# A nanobody against bacteriophage lambda protein D

The target is head decoration protein D of bacteriophage lambda, which stabilizes the phage capsid. The site approached by the nanobody consists mostly of loops rich in glycine and small polar residues, so much of its surface is backbone.

Target sequence: MTPEFSTETYTPDRLLYSTDGIRTGEETVLGGQGVLARGTVVARDGADKLVPVDSGSGTQSVQTAVAILAADVDTSGGDVAAPLYYAGEFNEGRVSFGGTDTADTHRDAMRQRGLFLRTALPA

Starting nanobody: QVQLQESGGGLVQPGGSLRLSCAASGFTGDIVSARWYRQAPGEEREFVAFILDSGSRTNYADSVKGRFTISRDNGKNTLYLQMNSLKPEDTAVYFCVASIDGYGESWGQGTQVTVSS

Computed backbone of the complex, before any changes:
Amino acid sequence: MTPEFSTETYTPDRLLYSTDGIRTGEETVLGGQGVLARGTVVARDGADKLVPVDSGSGTQSVQTAVAILAADVDTSGGDVAAPLYYAGEFNEGRVSFGGTDTADTHRDAMRQRGLFLRTALPA
Amino acid sequence: QVQLQESGGGLVQPGGSLRLSCAASGFTGDIVSARWYRQAPGEEREFVAFILDSGSRTNYADSVKGRFTISRDNGKNTLYLQMNSLKPEDTAVYFCVASIDGYGESWGQGTQVTVSS
């Protein structure tokens, strides 16, 4: 009997800056957006479905960050329920936004909701 | 009452082109996002194309990338799907779907596209 050997890989969670103050939940992500990565900052569209936040949207609710995706989500087959972070501390180098937005675009609004973007020293 | 009406379907030879239109009416808000889906007989509905109101975000199924283009005319509440280099595999009923601010999601009734020699 040949011994089976495996090597466990430690993959630090680079999205979470800390585990303090995390609040989670689940909401529907709008279908047809392809794969949205863990760490995507999302807004609600006019039908309360999630899209990447985009300050350039003509729709006010799409301009406002409300949560961060807690997992990769494949929306190619339609609407998908997805885990979210509603509050916590996050490595700003690991979050992403829609359009041409950056962390600076949304930092203050996210902070007001309890979504704190932190600058990670060398990750 | 929100109405989405597709048009522009029909019979076309392989390699041909069609332009589908989706006229949206019955609301006072804006179209936030739109999609095209298709469904062949006996198959599940398949995503085709997506566009967000900002105009800078589109997405396509791998099977149609480079051949199909989604667009919209904001002034007319009309969505389009330009379909080029059509193949028999593109034969399906095509549905437009829109998410409308203040009204939620609405679906059209579909238009048949048949690609056959």

All structures and changes in binding described here are computed predictions, not experimental measurements. Residues are numbered sequentially along each chain, without an antibody numbering scheme.

At the start, the binder's Phe47, Phe50, Arg57 and Asn59 gather around target Gly32 and Gln33, while its Ser54 hydrogen bonds to target Asp54. In CDR1, binder Val32 lies against target Asp45 and Thr59. In CDR3, binder Ser99 hydrogen bonds to target Asp45, and binder Glu105 forms a salt bridge with target Lys49. Each round applies one or two swaps to the working design, the best binder up to that point.

## CDR2 near target Pro52, and the CDR3 edge

Round 1 swaps the binder's arginine 57 to tyrosine in CDR2, and computed binding goes up sharply. The arginine hydrogen bonds to target Gln33 and rests on Pro52. The tyrosine gives up that bond and lies against target Leu36, Pro52 and Gly98, a patch that plausibly suits a neutral ring better than a flexible, charged chain. Elsewhere, binder Arg35 and Phe50 leave target Leu30, binder Arg35 and Phe47 gain contacts along target Gly32 to Gly34, and binder Asn59 loses its bond to that loop's backbone. Tyr57 enters the working design.

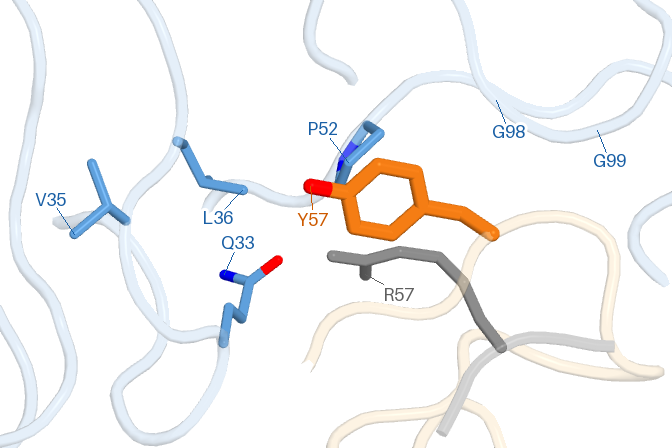
Arginine 57 to tyrosine, with the old side chain in gray, the new one in orange and target residues, including Gln33, Leu36, Pro52 and Gly98, in blue. Dashes in these pictures mark polar contacts in a single prediction; some don't hold up in repeat predictions, and the text doesn't count them.

Round 2 changes serine 99 to aspartate in CDR3, and computed binding goes down by a wide margin. In this background either residue only grazes target Leu30, so the contacts do not explain the loss. Repulsion from target Asp45, the serine's partner in the starting design, is one possibility. The binder keeps Ser99.

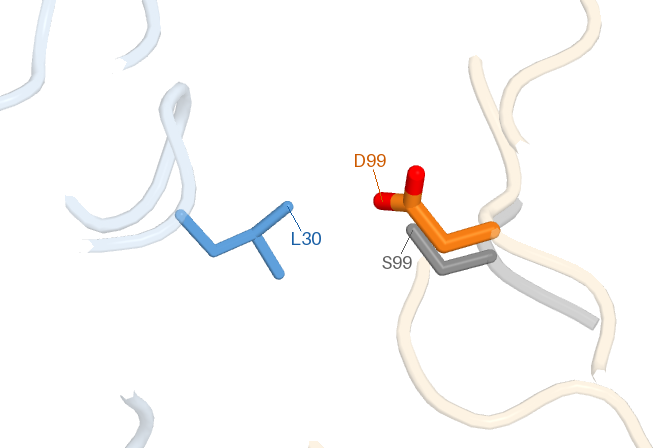
Serine 99 to aspartate, beside target Leu30.

## CDR2 across the glycine-rich loops

Round 3 pairs aspartate 53 to glutamine with serine 56 to threonine, both in CDR2. Computed binding goes up. Binder Asp53 hydrogen bonds to target Ser57 and the Gly58 backbone, but sits near the like charge of target Asp54. Glutamine keeps those bonds, removes the charge and adds bonds to target Thr59 and its backbone. Binder Thr56 trades the serine's bonds to target Asp54 and Gly99 for packing against Gly99 and Thr100, while binder Tyr57 loses touch with target Leu36. Charge relief and fuller hydrogen bonding may explain the gain, though neither swap is tested alone. Both are carried forward.

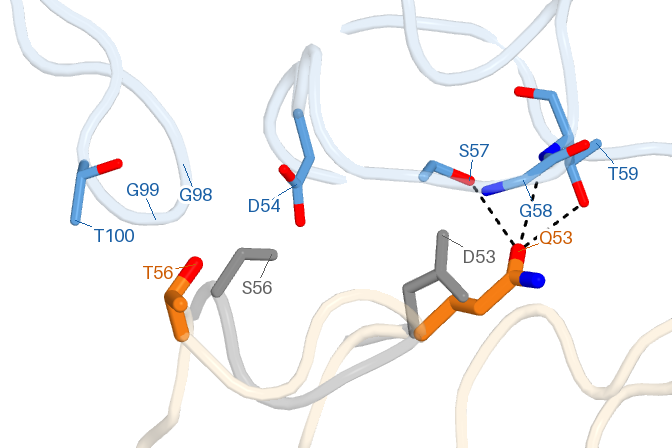
Aspartate 53 to glutamine and serine 56 to threonine, with target Asp54, Ser57 to Thr59 and Gly98 to Thr100.

In round 4, phenylalanine 50 to arginine and serine 54 to valine together send computed binding far down. Binder Phe50 normally covers target Gly32 and Gln33, and binder Ser54 bonds to target Asp54 while touching Gly56. The variant cannot be placed reliably on the target. Replacing a ring with a charge and removing a bonding hydroxyl could each be costly, and neither swap is kept.

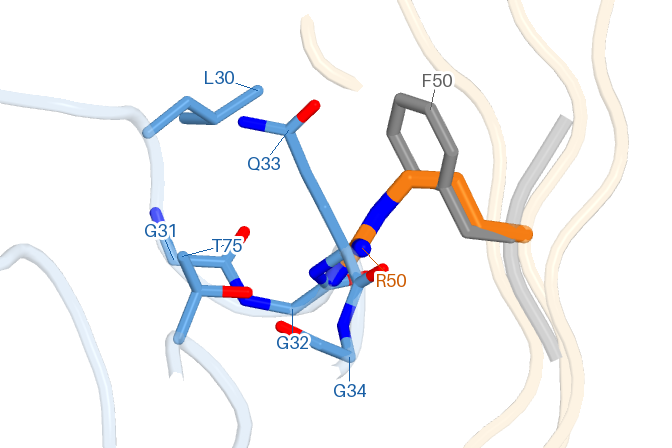
Phenylalanine 50 to arginine, with the variant laid onto the earlier design's pose near target Leu30 to Gly34 and Thr75.

Round 5 takes the binder's tyrosine 57 to leucine, and computed binding goes down steeply. The tyrosine lies against target Pro52 and Gly98, whereas the leucine variant yields no dependable complex. Hydrophobic character alone appears insufficient here, and Tyr57 stays.

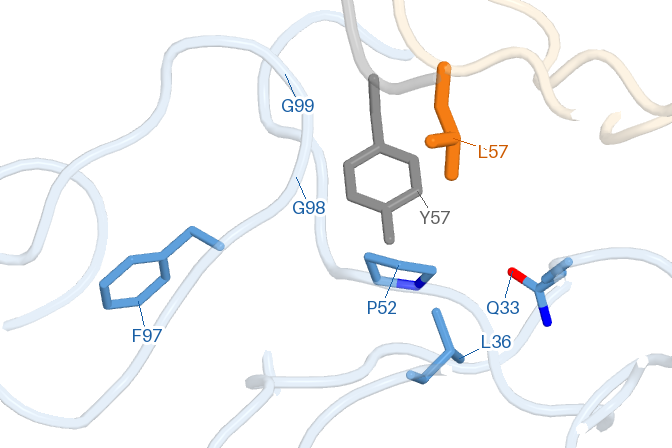
Tyrosine 57 to leucine, near target Leu36, Pro52 and Gly98.

With phenylalanine 50 to tyrosine in round 6, computed binding goes down heavily. The swap adds only a hydroxyl to the binder ring that covers target Gly32 and Gln33, yet the binding arrangement becomes uncertain. The spot may have little tolerance for extra length or polarity. The working design is unchanged.

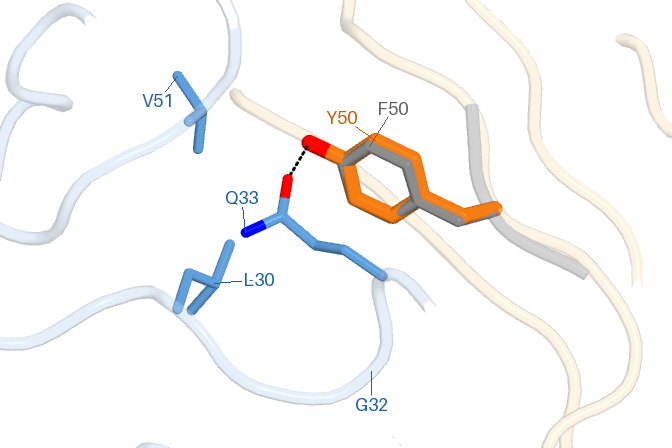
Phenylalanine 50 to tyrosine, among target Leu30, Gly32, Gln33 and Val51.

Round 7 swaps the binder's serine 54 to glutamate, which takes computed binding a long way down. The hydrogen bond to target Asp54 disappears, and the glutamate only brushes target Gly56 and Gly58. Next door, binder Gln53 loses its hold on target Ser57 and its bond to the Gly58 backbone. A longer, acidic side chain is probably a poor partner for the aspartate and unsettles this part of CDR2. The serine is retained.

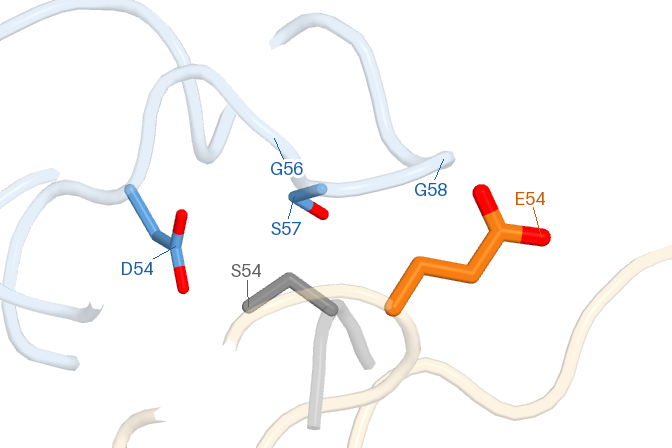
Serine 54 to glutamate, facing target Asp54, Gly56, Ser57 and Gly58.

Round 8 changes glutamine 53 to leucine, and computed binding goes down sharply. The binder's glutamine hydrogen bonds along target Ser57, Gly58 and Thr59, which a leucine side chain cannot do. No trustworthy structure emerges for the variant, but the loss of those bonds is a likely cause. The swap is discarded.

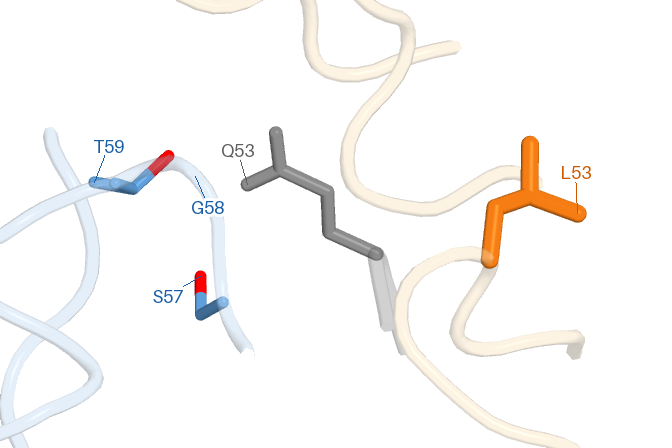
Glutamine 53 to leucine, beside target Ser57, Gly58 and Thr59.

Tyrosine 57 to aspartate, in round 9, sends computed binding down by a large margin. Without the ring that meets target Pro52 and Gly98, this variant finds no well-defined position on the target. A carboxylate may be unwelcome on a partly nonpolar patch close to target Asp54. The working design keeps its tyrosine.

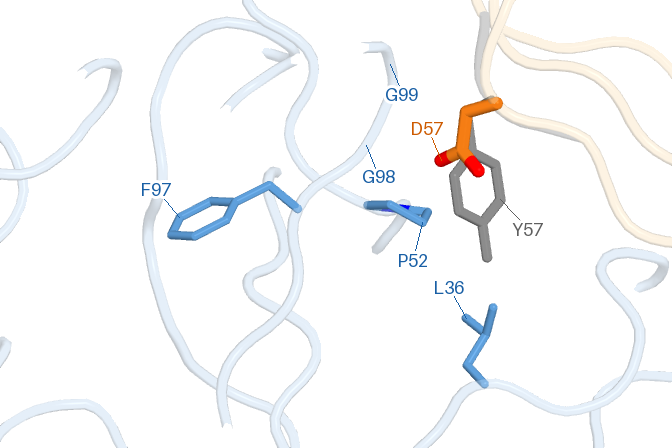
Tyrosine 57 to aspartate, near target Leu36, Pro52 and Phe97 to Gly99.

Round 10 swaps tyrosine 57 to threonine, and computed binding goes up. The binder's threonine preserves the packing against target Pro52 and Gly98 and adds hydrogen bonds to target Asp54 and the Gly99 backbone. Its methyl group and short-reach hydroxyl seem to serve both the nonpolar and polar sides of the patch. Like tyrosine, it is neutral and bears a hydroxyl, which may set both apart from arginine, leucine and aspartate. Thr57 joins Gln53 and Thr56 in the working design.

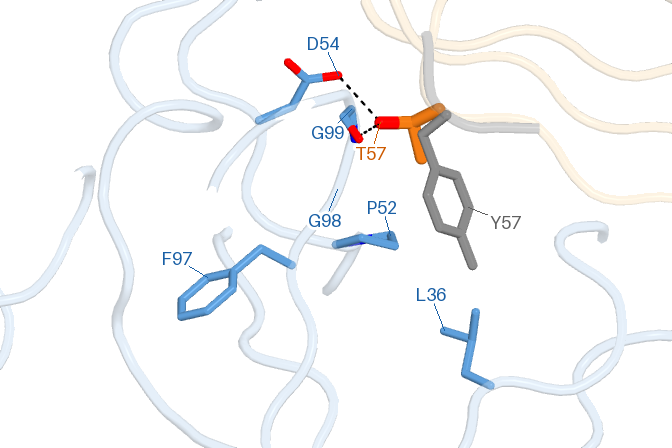
Tyrosine 57 to threonine, with target Pro52, Asp54, Gly98 and Gly99.

## CDR1 beside target Gly32 and Thr59

In round 11, the binder's arginine 35 to aspartate drives computed binding far down. The arginine rests against target Gly32, and the variant has no reliable placement. Since the arginine makes no salt bridge with the target, the cause may be lost reach or a new negative charge facing an acidic protein. Arg35 remains.

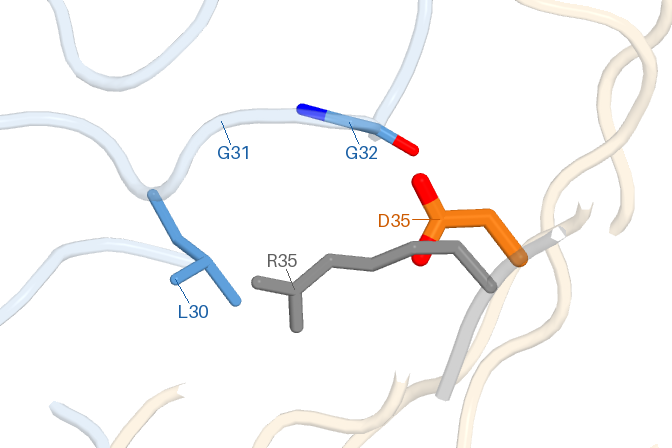
Arginine 35 to aspartate, beside target Leu30, Gly31 and Gly32.

Round 12 changes the binder's valine 32 to lysine. Computed binding goes down steeply. Valine touches target Thr59, whereas lysine finds no lasting partner. The effect also spreads: binder Tyr37 loses its hydrogen bond to the target Gly32 backbone, and binder Leu52 comes away from target Pro52 and Asp54. This suggests that the long, charged chain disturbs how the nanobody seats, and the valine is kept.

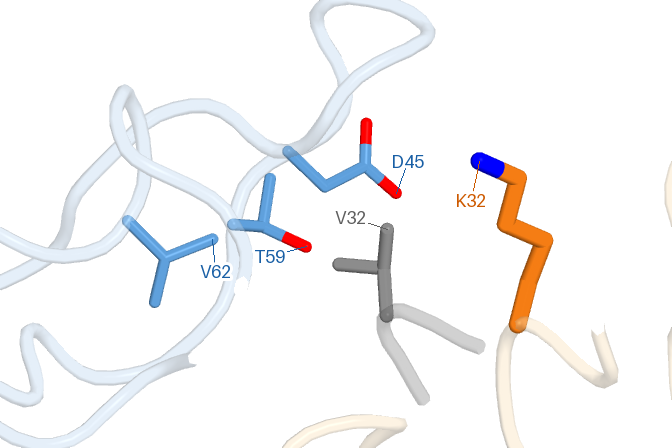
Valine 32 to lysine, near target Asp45, Thr59 and Val62.

## The CDR2 polar contacts and CDR3

Round 13 combines threonine 57 to tyrosine with serine 99 to aspartate, and computed binding goes down heavily. Binder Tyr57 reaches target Leu36 but lacks the threonine's bonds to target Asp54 and Gly99. Binder Asp99 presses on target Leu30 and lies near the like charge of target Asp45. Some contacts form elsewhere, but binder Tyr37 and Gln53 lose bonds to the backbone of target Gly32 and Thr59, respectively. Rounds 2 and 10 suggest that both swaps contribute, and neither is adopted.

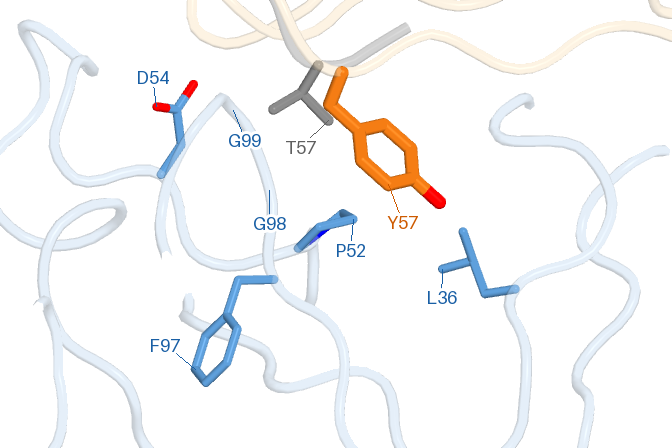
Threonine 57 to tyrosine, with target Leu36, Pro52, Asp54, Gly98 and Gly99.

Round 14 swaps threonine 57 to arginine, restoring the binder's starting residue, and computed binding goes far down. No credible complex is predicted. Arginine is presumably too long to reproduce the threonine's close fit among target Pro52, Asp54, Gly98 and Gly99, even with an opposite charge nearby. Thr57 stays.

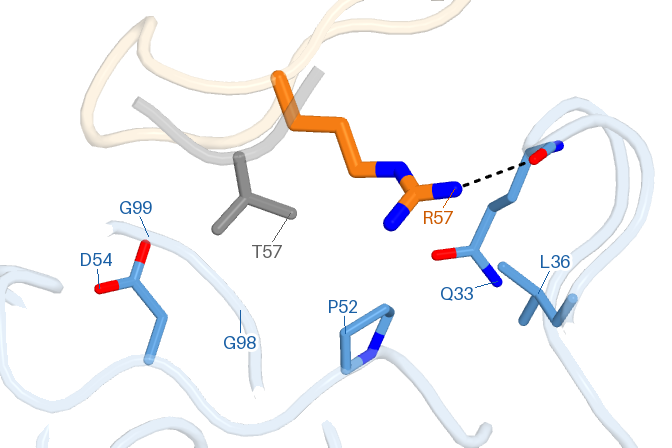
Threonine 57 to arginine, near target Gln33, Pro52, Asp54 and Gly99.

Round 15 tries glutamine 53 to leucine again, now alongside binder Thr57. Computed binding goes down sharply. The leucine makes no consistent contact, leaving the glutamine's bonds to target Ser57, Gly58 and Thr59 unreplaced. Together with round 8, this points to a need for a polar side chain, and the glutamine is retained.

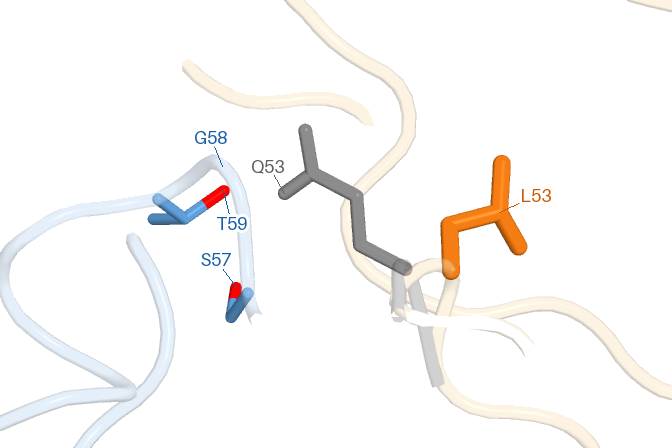
Glutamine 53 to leucine, facing target Ser57 to Thr59.

## The nonpolar side chains of CDR2

Round 16 repeats phenylalanine 50 to tyrosine in the current working design, and computed binding goes down by a wide margin. The binder's tyrosine still covers target Gly32 and Gln33 and even adds a hydrogen bond to Gln33, so the contacts do not account for the result. Stripping water from the hydroxyl may cost more than the bond returns. Phe50 is kept.

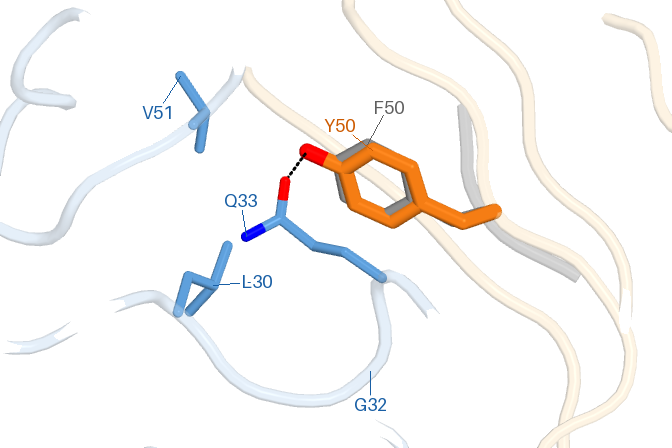
Phenylalanine 50 to tyrosine, beside target Leu30, Gly32, Gln33 and Val51.

In round 17, phenylalanine 50 to leucine comes with leucine 52 to tyrosine, and computed binding goes down steeply. In the working design, binder Phe50 meets target Gly32 and Gln33, while binder Leu52 nestles against target Val51, Pro52 and Asp54. The variant has no dependable arrangement. It may leave a gap at one position and crowd the other, but the effects cannot be separated. Both swaps are dropped.

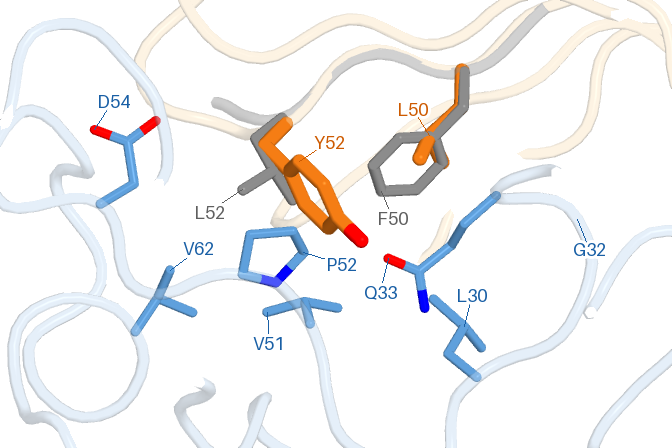
Phenylalanine 50 to leucine and leucine 52 to tyrosine, laid onto the earlier design's pose near target Gly32, Gln33, Val51 and Pro52.

Round 18 makes the swaps phenylalanine 50 to threonine and leucine 52 to phenylalanine, which send computed binding far down. The binder again cannot be placed with any certainty, so its new contacts are unknown. A ring at binder position 52 apparently does not make up for removing the one over target Gly32 and Gln33, although either swap could be responsible. The working design stands.

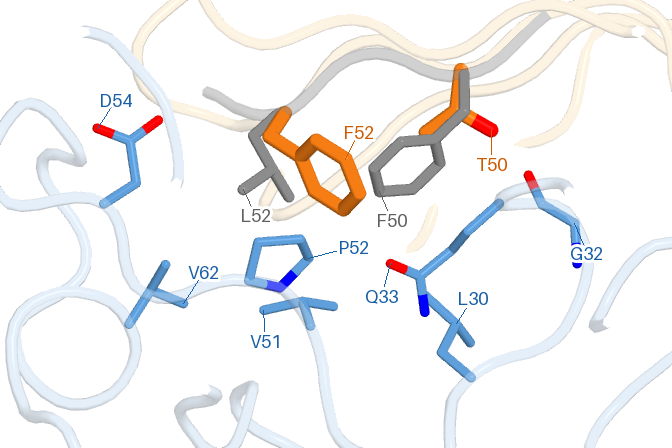
Phenylalanine 50 to threonine and leucine 52 to phenylalanine, laid onto the earlier design's pose near target Gly32, Gln33, Val51 and Pro52.

## The whole interface

The best design overall comes from round 10 and carries aspartate 53 to glutamine, serine 56 to threonine and arginine 57 to threonine. Its computed binding is far above that of the starting nanobody, and its interface is predicted with confidence.

Final nanobody: QVQLQESGGGLVQPGGSLRLSCAASGFTGDIVSARWYRQAPGEEREFVAFILQSGTTTNYADSVKGRFTISRDNGKNTLYLQMNSLKPEDTAVYFCVASIDGYGESWGQGTQVTVSS

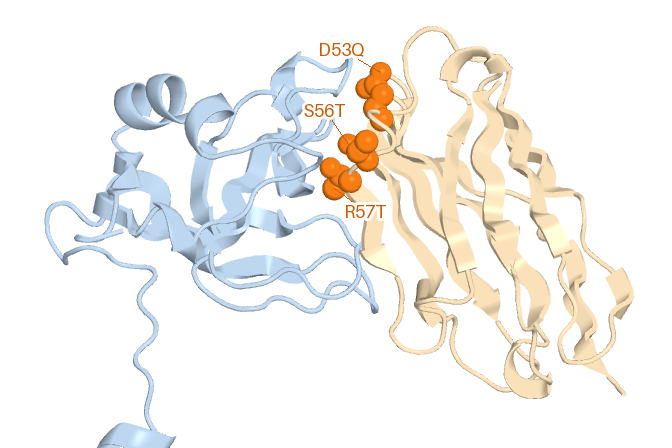
The whole final complex, with the target in pale blue, the binder in pale orange and the side chains that differ from the start as orange spheres.

Against this target, the predictions favor an interface carried by CDR2, with neutral, polar side chains bonding to the glycine-rich loops. Glutamine suits binder position 53, opposite target Ser57 to Thr59. Small hydroxyl-bearing residues suit binder positions 54 and 57, where serine and threonine both engage target Asp54 and the threonine also meets target Pro52, Gly98 and Gly99. Binder Thr56 is compatible with this arrangement, though its own contribution is unknown.

For packing, the predictions favor phenylalanine at binder position 50, with Leu52 beside it and compact Val32 against target Thr59. Binder Arg35 is preferred to aspartate, and binder Tyr37, Phe47 and Asn59, which are never varied, help hold the target's Gly32 to Val35 loop. The changes to avoid, as modelled, are acidic residues at binder positions 35, 54, 57 and 99, leucine at 53 or 57, long positive chains at 32 or 57, and even an added hydroxyl on the ring at 50.